Client: The target is a DUF1795 domain-containing protein from Mesorhizobium: MAEEPIKWVVSTVGRSQIEIPSLFAEGKVEPLYEFSVGLTFTPKNYPGAQFRQYEGSGTITPFEYIARMLVDSNEDYEDQKADYERNHPGDKVTYTFDEPTIGAVSGSHAYGSINYYGMCRKLDADNIICFDITWKKKDRAIFKPIAERIARSFDKDK

The starting nanobody is: QVKLQESGGGLVQPGESLTLSCAVSVRLSIFVEVGWYRQAPGKQREMVASIDSLGSTDYLDSVKGRFTVSRDNTKNTVKLQMNSLKPEDTAIYYCNAWKQRYGYFADYWGQGTQVTVSS

Backbone model:
């Protein structure tokens, strides 16, 4: 499909600034439920795709924070991947990164039909900043490269 | 509480048709996507057919042209018309619906209905 070059814009949510494709900024933007600093971006014409950008407390590791947001959406995440996969056979965690100041997770729901990637980083001793992105398997060619670019830019020391 | 209940499974001969139906206890408009998955013995569950909130459908390649998914938002039902059935379609068929409520993913599954196509 011939398409215009993807425009990238800066999204500022609280103290985090993330470059994102304009398709998110031009979609539906609404507060992330139960977050005082958080937004959900839902692009037009891609049901199930979303980008979220938010702040959280630093009382747990960045990895545990992002895993709670993406892996255990209906139930508390135990802190072990194997127990989660045994109890949720249609879900799979495919990548984890767990360091003191940065954490990331990727995986899928519904036997691979819905894919996600997310990352949190410590902003300071008490605060973390995060993003995550979700997309349907059929839209992978569009959203996987987007997720990878956001992750690279988010991983830089800022 | 969201509840999904399948019906319409059974034993059929190759080439025959079945219609699966899924009764959903809440209005379908809250879901991003609804559809059907199947699981044969010893295999991983796989998506067979789905229909999203924009009406766009997606199908497993091996069932394209034979199966049709549809939904009726008035009756809160999701249907799978299965034509030209083959022994390899033998599986438990599960109704699925999922949403992103307030930005959070949640999915729902029925208990499944057995479809057996004699060899």
């Amino acid at each position: 499909m011939a398409e215009e070059p993807i425009k990238w814009v800066v999204s500022t949510v609280g103290r985090s600034q993330i470059e994102i494709p304009s398709l998110f900024a031009e979609g539906k933007v609404e507060p992330l439920y139960e977050f005082s600093v958080g937004l959900t971006f839902t692009p037009k014409n891609y049901p199930g795709a979303q980008f979220r950008q938010y702040e959280g407390s630093g009382t747990i590791t960045p990895f545990e924070y992002i895993a709670r947001m993406l892996v255990d959406s209906n139930e508390d995440y135990e802190d072990q991947k194997a127990d989660y996969e045994r109890n949720h056979p249609g879900d799979k965690v495919t990548y984890t990164f767990d360091e003191p100041t940065i954490g990331a997770v990727s995986g899928s729901h519904a036997y691979g039909s819905i894919n996600y990637y997310g990352m949190c980083r410590k902003l300071d001793a008490d605060n973390i900043i995060c993003f995550d992105i979700t997309w349907k398997k059929k839209d992978r060619a569009i959203f996987k490269p987007i997720a990878e670019r956001i992750a690279r830019s988010f991983d830089k020391d800022k | 509480q969201v509840k999904l209940q399948e019906s319409g499974g059974g034993l059929v001969q190759p080439g025959e048709s079945l219609t699966l139906s899924c009764a959903v206890s809440v209005r379908l408009s809250i879901f991003v996507e609804v559809g059907w998955y199947r699981q044969a013995p010893g295999k991983q569950r796989e998506m067979v057919a789905s229909i999203d909130s924009l009406g766009s459908t997606d199908y497993l390649d091996s069932v394209k042209g034979r199966f049709t998914v549809s939904r009726d938002n008035t009756k809160n039902t999701v249907k799978l018309q299965m034509n030209s059935l083959k022994p390899e379609d033998t599986a438990i068929y599960y109704c699925n619906a999922w949403k992103q409520r307030y930005g959070y993913f949640a999915d729902y599954w029925g208990q499944g209905t057995q479809v057996t196509v004699s060899s």

Consultant: Every structure and effect on binding here is a computational judgement of a predicted interface, not a measurement.

Client: In the first trial, what happens to affinity when Y102S and F105L are introduced into the binder?

Consultant: Predicted affinity falls. In the CDR3 loop, S102 trades packing against target Y33 for backbone hydrogen bonds with target E30 and Y33. L105 keeps target I114 but loses H109, and the binder's framework stops packing on target A110. The lost aromatic surface may outweigh the new bonds, though neither mutation is isolated.

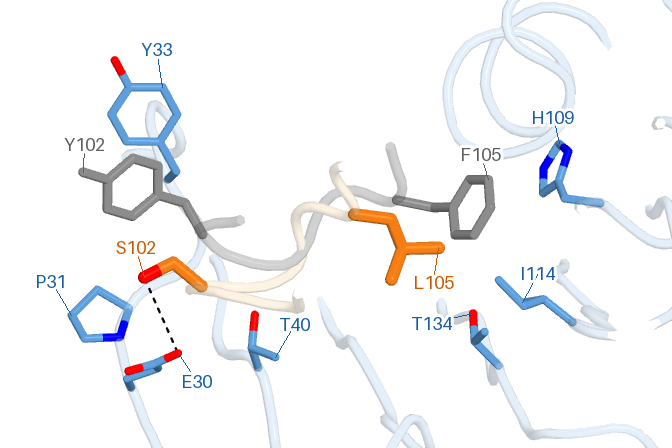
Y102S and F105L near target E30, Y33, H109 and I114, with old side chains gray, new ones orange and target residues blue. The close-ups each come from a single predicted structure, whose polar contacts are dashed; the discussion ignores those that don't recur across predictions.

Client: Is the S53R, G103R variant expected to keep, gain or lose binding?

Consultant: Likely to lose a great deal. Binder position 53, in CDR2, goes from grazing target P47 to having no lasting contact. In CDR3, G103's backbone hydrogen bonds to target Q50 and R52 disappear, and R103 lies against target M69, close to the positive R68. The binder shifts, perhaps through added bulk and charge repulsion.

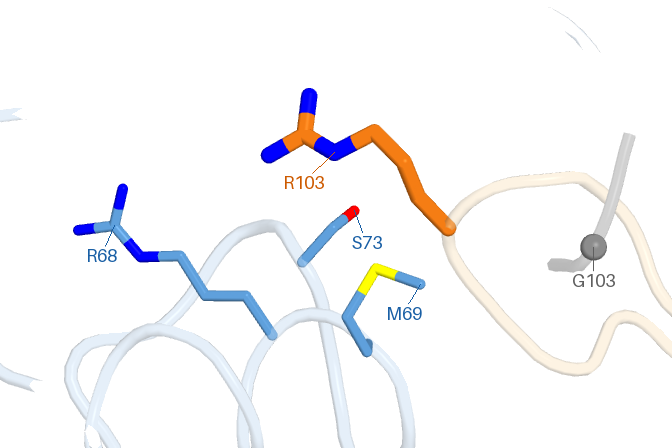
G103R near target R68, M69 and S73, with the old binder laid onto the new pose.

Client: Is binding lower or higher after E33R and W98S?

Consultant: Far lower, by prediction. Binder E33, in CDR1, forms a salt bridge with target K136, while W98, in CDR3, rests against target G48, I114 and K136. The variant cannot be placed reliably, so its contacts are unknown. The charge reversal, the loss of the large ring, or both could be responsible.

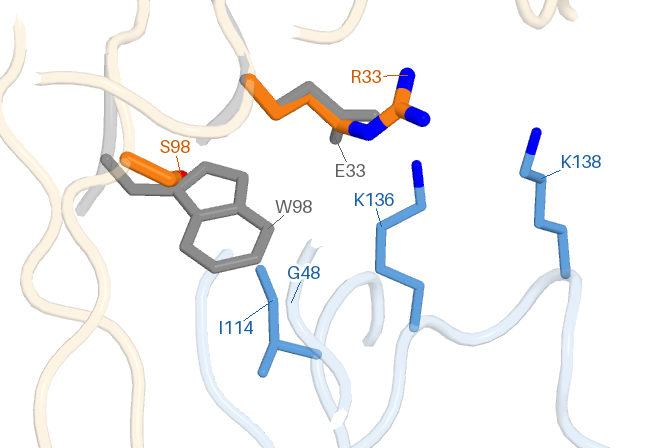
W98S and E33R laid onto the earlier pose, near target G48, I114 and K136.

Client: How do Q100F and F105S change affinity?

Consultant: They probably lower it. F100 packs against target G48, A49, Q50 and T134 but lacks the glutamine's hydrogen bond to the G48 backbone. S105 only brushes target I114 and T134, where phenylalanine packs on H109 and I114. The added packing apparently fails to repay these losses.

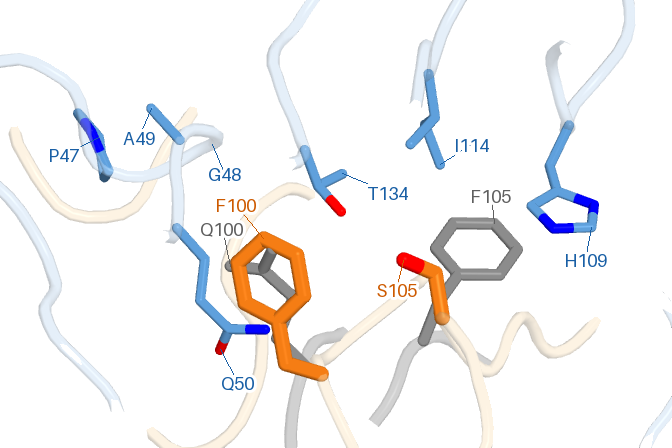
Q100F and F105S near target G48, Q50, H109, I114 and T134.

Client: What happens to affinity with V32G and G103P?

Consultant: It is predicted to fall sharply, leaving no dependable binding arrangement. V32G removes the CDR1 side chain that meets target P47. G103P constrains a backbone that hydrogen-bonds to target Q50 and R52, and removes its amide hydrogen. Either could unseat the binder.

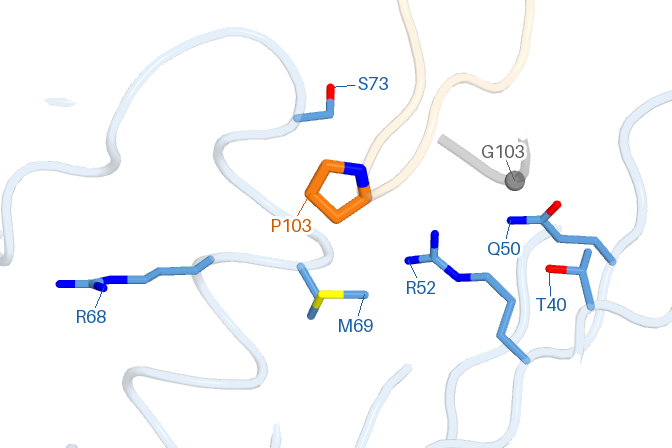
G103P laid onto the earlier pose, near target Q50, R52 and M69.

Client: Should the binder keep, gain or lose binding with D52T and S56G?

Consultant: It is likely to gain binding, and this variant replaces the starting design as the incumbent. In CDR2, T52 still packs on target P47 but gives up aspartate's salt bridge to K136. G56 loses serine's hydrogen bond to target K138 and just skims P47.

The binder also settles differently: its S50 now hydrogen-bonds to target K136, its Y37 packs on target S113, and its V32 moves from target P47 to Q50, while its L54 leaves target N45 and P47. The benefit may come from this repositioning, and neither mutation can take the credit alone.

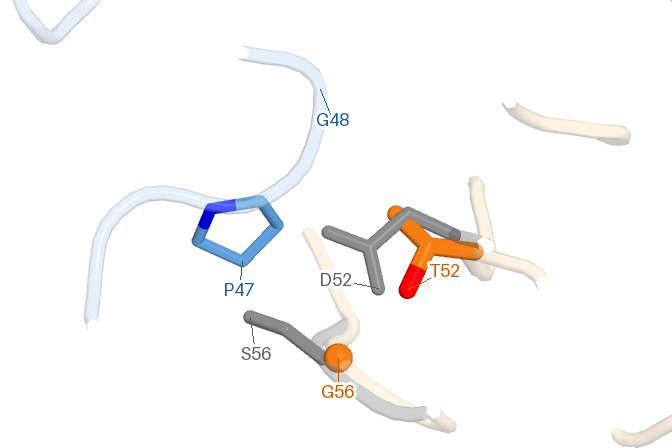
D52T and S56G near target P47 and G48, with the old binder laid onto the new pose.

Client: On that incumbent, is binding lower or higher after E33D and F105N?

Consultant: It is predicted to be much lower, with no trustworthy placement. D33 keeps the charge but may be too short for the salt bridge to target K136. In the incumbent's new position, F105 packs on target L70 and H109 and shares a backbone hydrogen bond with M69. A small, polar asparagine may fill that site poorly.

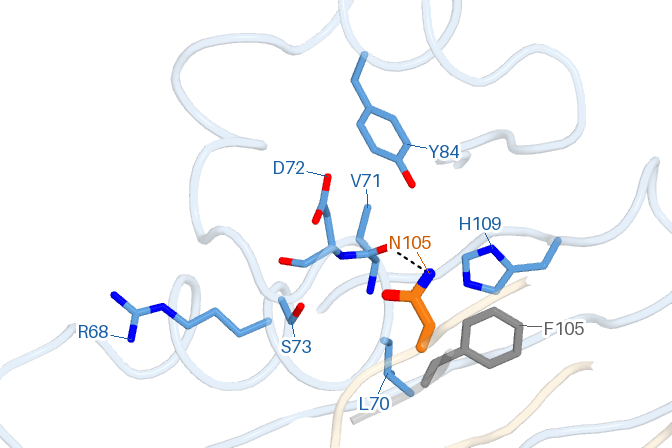
F105N near target R68, L70 and H109.

Client: How does F105Y alone change affinity?

Consultant: It probably raises it, and F105Y joins D52T and S56G in the incumbent. Y105 keeps the backbone bond with target M69 and the packing on H109, though not on L70. A hydroxyl might suit a partly exposed ring, but no new bond appears, so the contacts do not explain the gain.

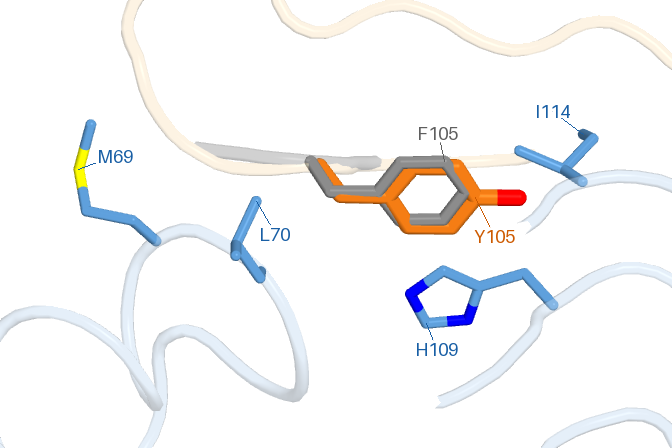
F105Y near target M69, L70, H109 and I114.

Client: What happens to affinity when G56M is introduced?

Consultant: Modelled affinity falls. Where glycine hardly reaches target P47, methionine packs on both K44 and P47, and binder D58 gains a salt bridge with target K138. However, binder Y37 stops packing on target S113, and binder Q100 loses its hydrogen bond to target Q50. Extra contact at CDR2 seems to cost a better fit elsewhere.

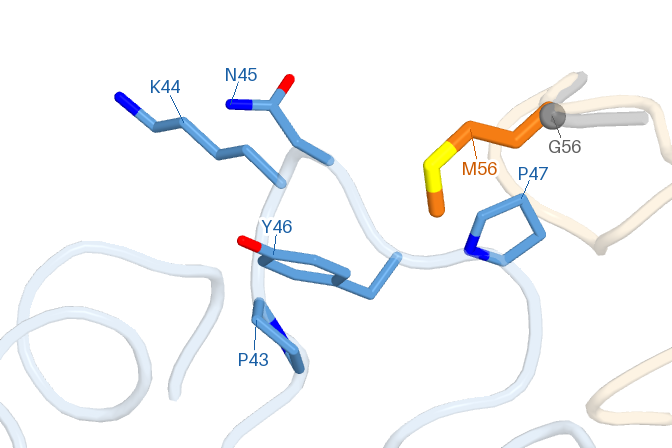
G56M near target K44 and P47.

Client: Is Q100F, on its own, expected to keep, gain or lose binding?

Consultant: Likely to lose heavily. The incumbent's Q100 hydrogen-bonds to target Q50 and T134, and meets target R52 through both a backbone hydrogen bond and packing. F100 retains only the packing, and binder Y102 also comes off target Y33. A nonpolar ring presumably leaves the polar partners unsatisfied.

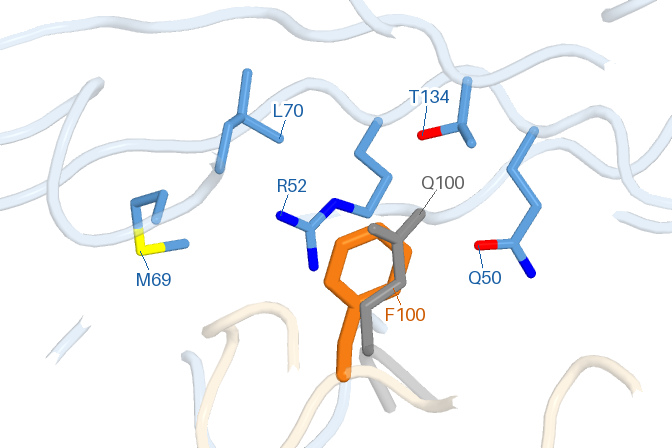
Q100F near target Q50, R52 and T134.

Client: Is binding lower or higher after Q100L?

Consultant: Far lower in the prediction. Leucine also packs on target R52 and loses the hydrogen bonds, this time without other contact changes. Since it is close to glutamine in size, missing polar bonds explain both substitutions more plausibly than bulk does.

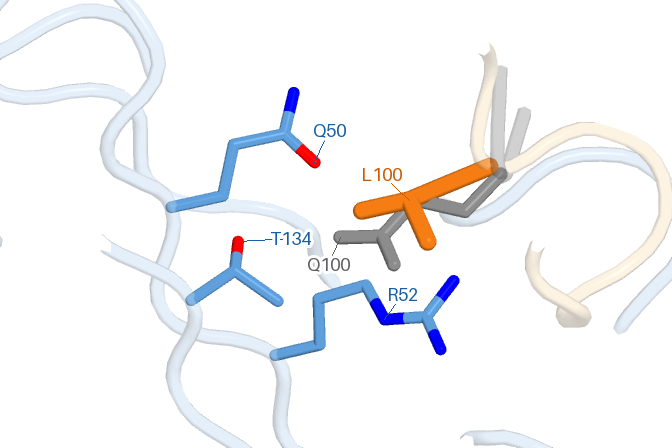
Q100L near target Q50, R52 and T134.

Client: How does G56Y change affinity?

Consultant: It probably lowers it greatly. A large ring replaces the glycine beside target P47, and the complex becomes too uncertain to read. Together with G56M, this suggests that the position needs either a very small residue or glycine's backbone freedom.

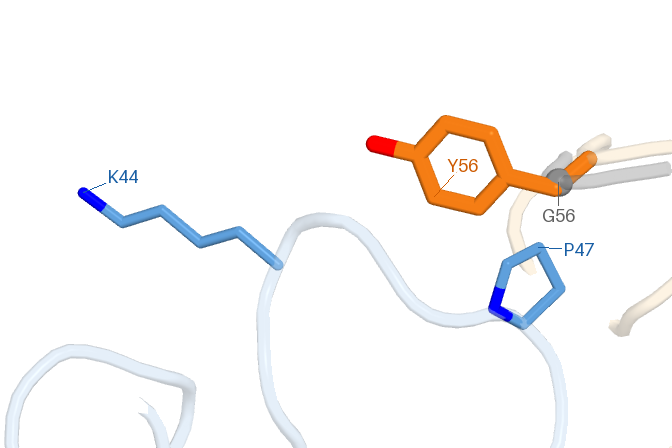
G56Y near target K44 and P47.

Client: What happens to affinity with Y105W?

Consultant: Computed affinity falls. W105 preserves the backbone bond with target M69 and the packing on H109, and adds packing on L70 and I114. Those contacts offer no clear reason for the decline: touching more of the target does not guarantee a better design.

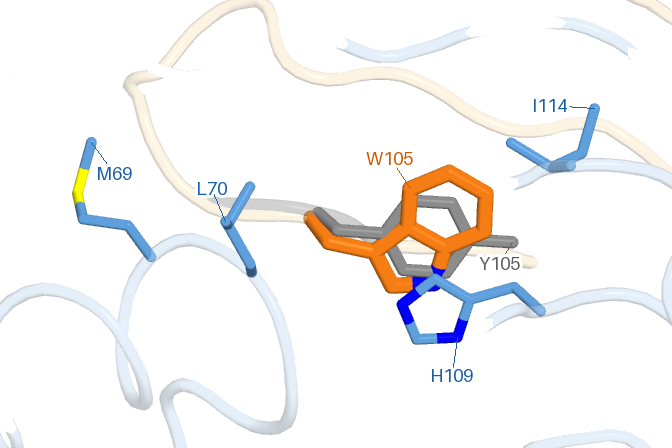
Y105W near target M69, L70, H109 and I114.

Client: Is the W98L variant expected to keep, gain or lose binding?

Consultant: Likely to lose a lot, with no convincing docked arrangement. The incumbent's W98 lies against target I114 and T134. Leucine is also hydrophobic, so tryptophan's broad, flat shape is probably what matters. Unlike the earlier paired trial, this one isolates the position.

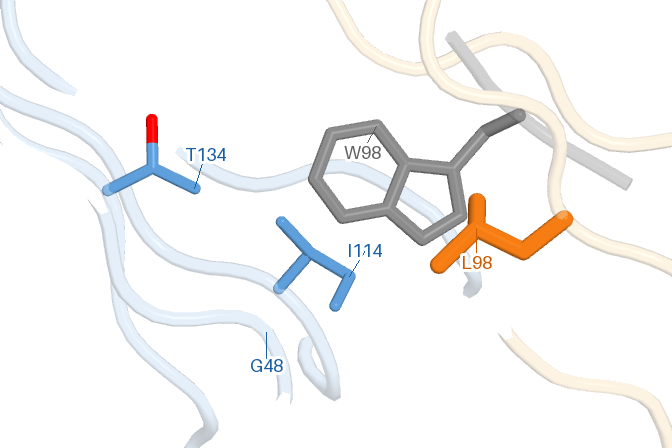
W98L near target G48, I114 and T134.

Client: Is binding lower or higher after G103D?

Consultant: It is expected to be far lower, and the binder's placement is unresolved. G103 hydrogen-bonds through its backbone to target R52. An acid might seem a good partner for arginine, but arginine, proline and aspartate at binder position 103 all accompany large predicted losses. Only aspartate is tried alone, yet the pattern suggests that the loop needs glycine's size or flexibility.

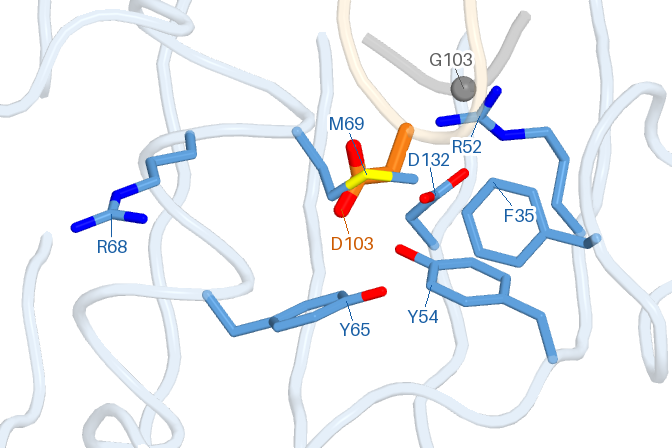
G103D laid onto the earlier pose, near target F35, R52, R68 and D132.

Client: How does Y104L change affinity?

Consultant: It probably lowers it steeply. Y104, in CDR3, packs against the target's helical residues M69 and S73. The variant yields no credible complex, so I can only infer that leucine lacks the reach or flat face to hold that surface.

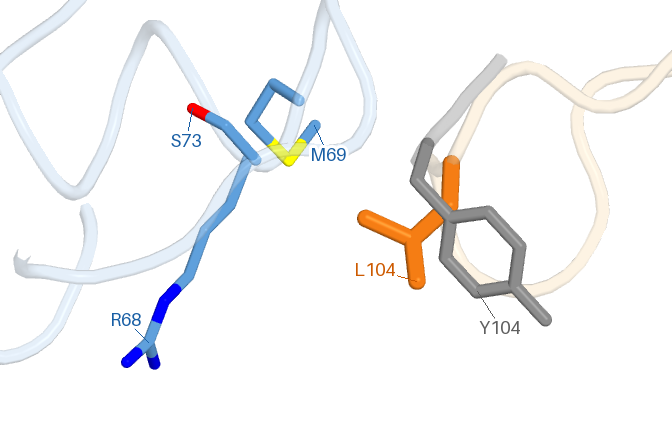
Y104L near target R68, M69 and S73.

Client: What happens to affinity when S50W and Y105S are introduced together?

Consultant: Predicted affinity drops severely, and the new contacts cannot be established. S50W puts a bulky ring where a small CDR2 residue hydrogen-bonds to target K136. Y105S removes the ring resting on target H109. Crowding and lost packing are both plausible causes.

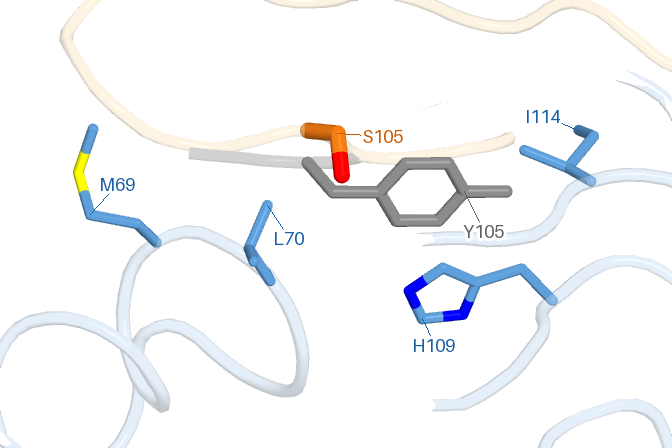
Y105S laid onto the earlier pose, near target M69, L70 and H109.

Client: Which design is best overall?

Consultant: The incumbent carrying D52T, S56G and F105Y. It is predicted to bind far better than the start, and its interface is modelled with confidence.

Its sequence is: QVKLQESGGGLVQPGESLTLSCAVSVRLSIFVEVGWYRQAPGKQREMVASITSLGGTDYLDSVKGRFTVSRDNTKNTVKLQMNSLKPEDTAIYYCNAWKQRYGYYADYWGQGTQVTVSS

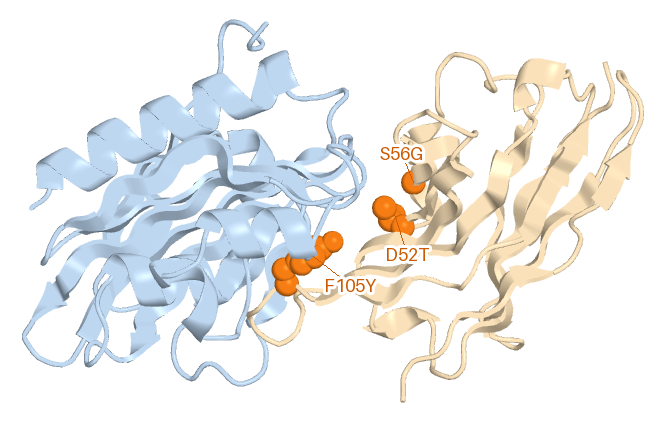
The whole final complex, with the target pale blue, the binder pale orange and the side chains that differ from the start as orange spheres.

Client: What does this target want from a binder?

Consultant: The predictions favor a CDR3 that combines aromatic packing with specific polar bonds. That means W98 against target I114 and T134, Q100 bonding to target Q50, R52 and T134, and G103 presenting its backbone to target R52. Binder Y104 covers target M69 and S73, and at binder position 105, beside target H109, tyrosine is preferred to phenylalanine or tryptophan.

Around that loop, the favored design meets target K136 with the acidic E33 and D58 and the small, polar S50, and keeps T52 and G56 compact beside target P47. Its framework contributes too, with Y37, R45 and W109 covering target A110, Y111 and S113, although no trial mutates those positions.

The predictions argue against bulk at binder position 56, hydrophobic replacements at 100, replacing G103, and shrinking the rings at 98 or 104. They also give no reason to add contacts for their own sake, especially at the expense of existing hydrogen bonds.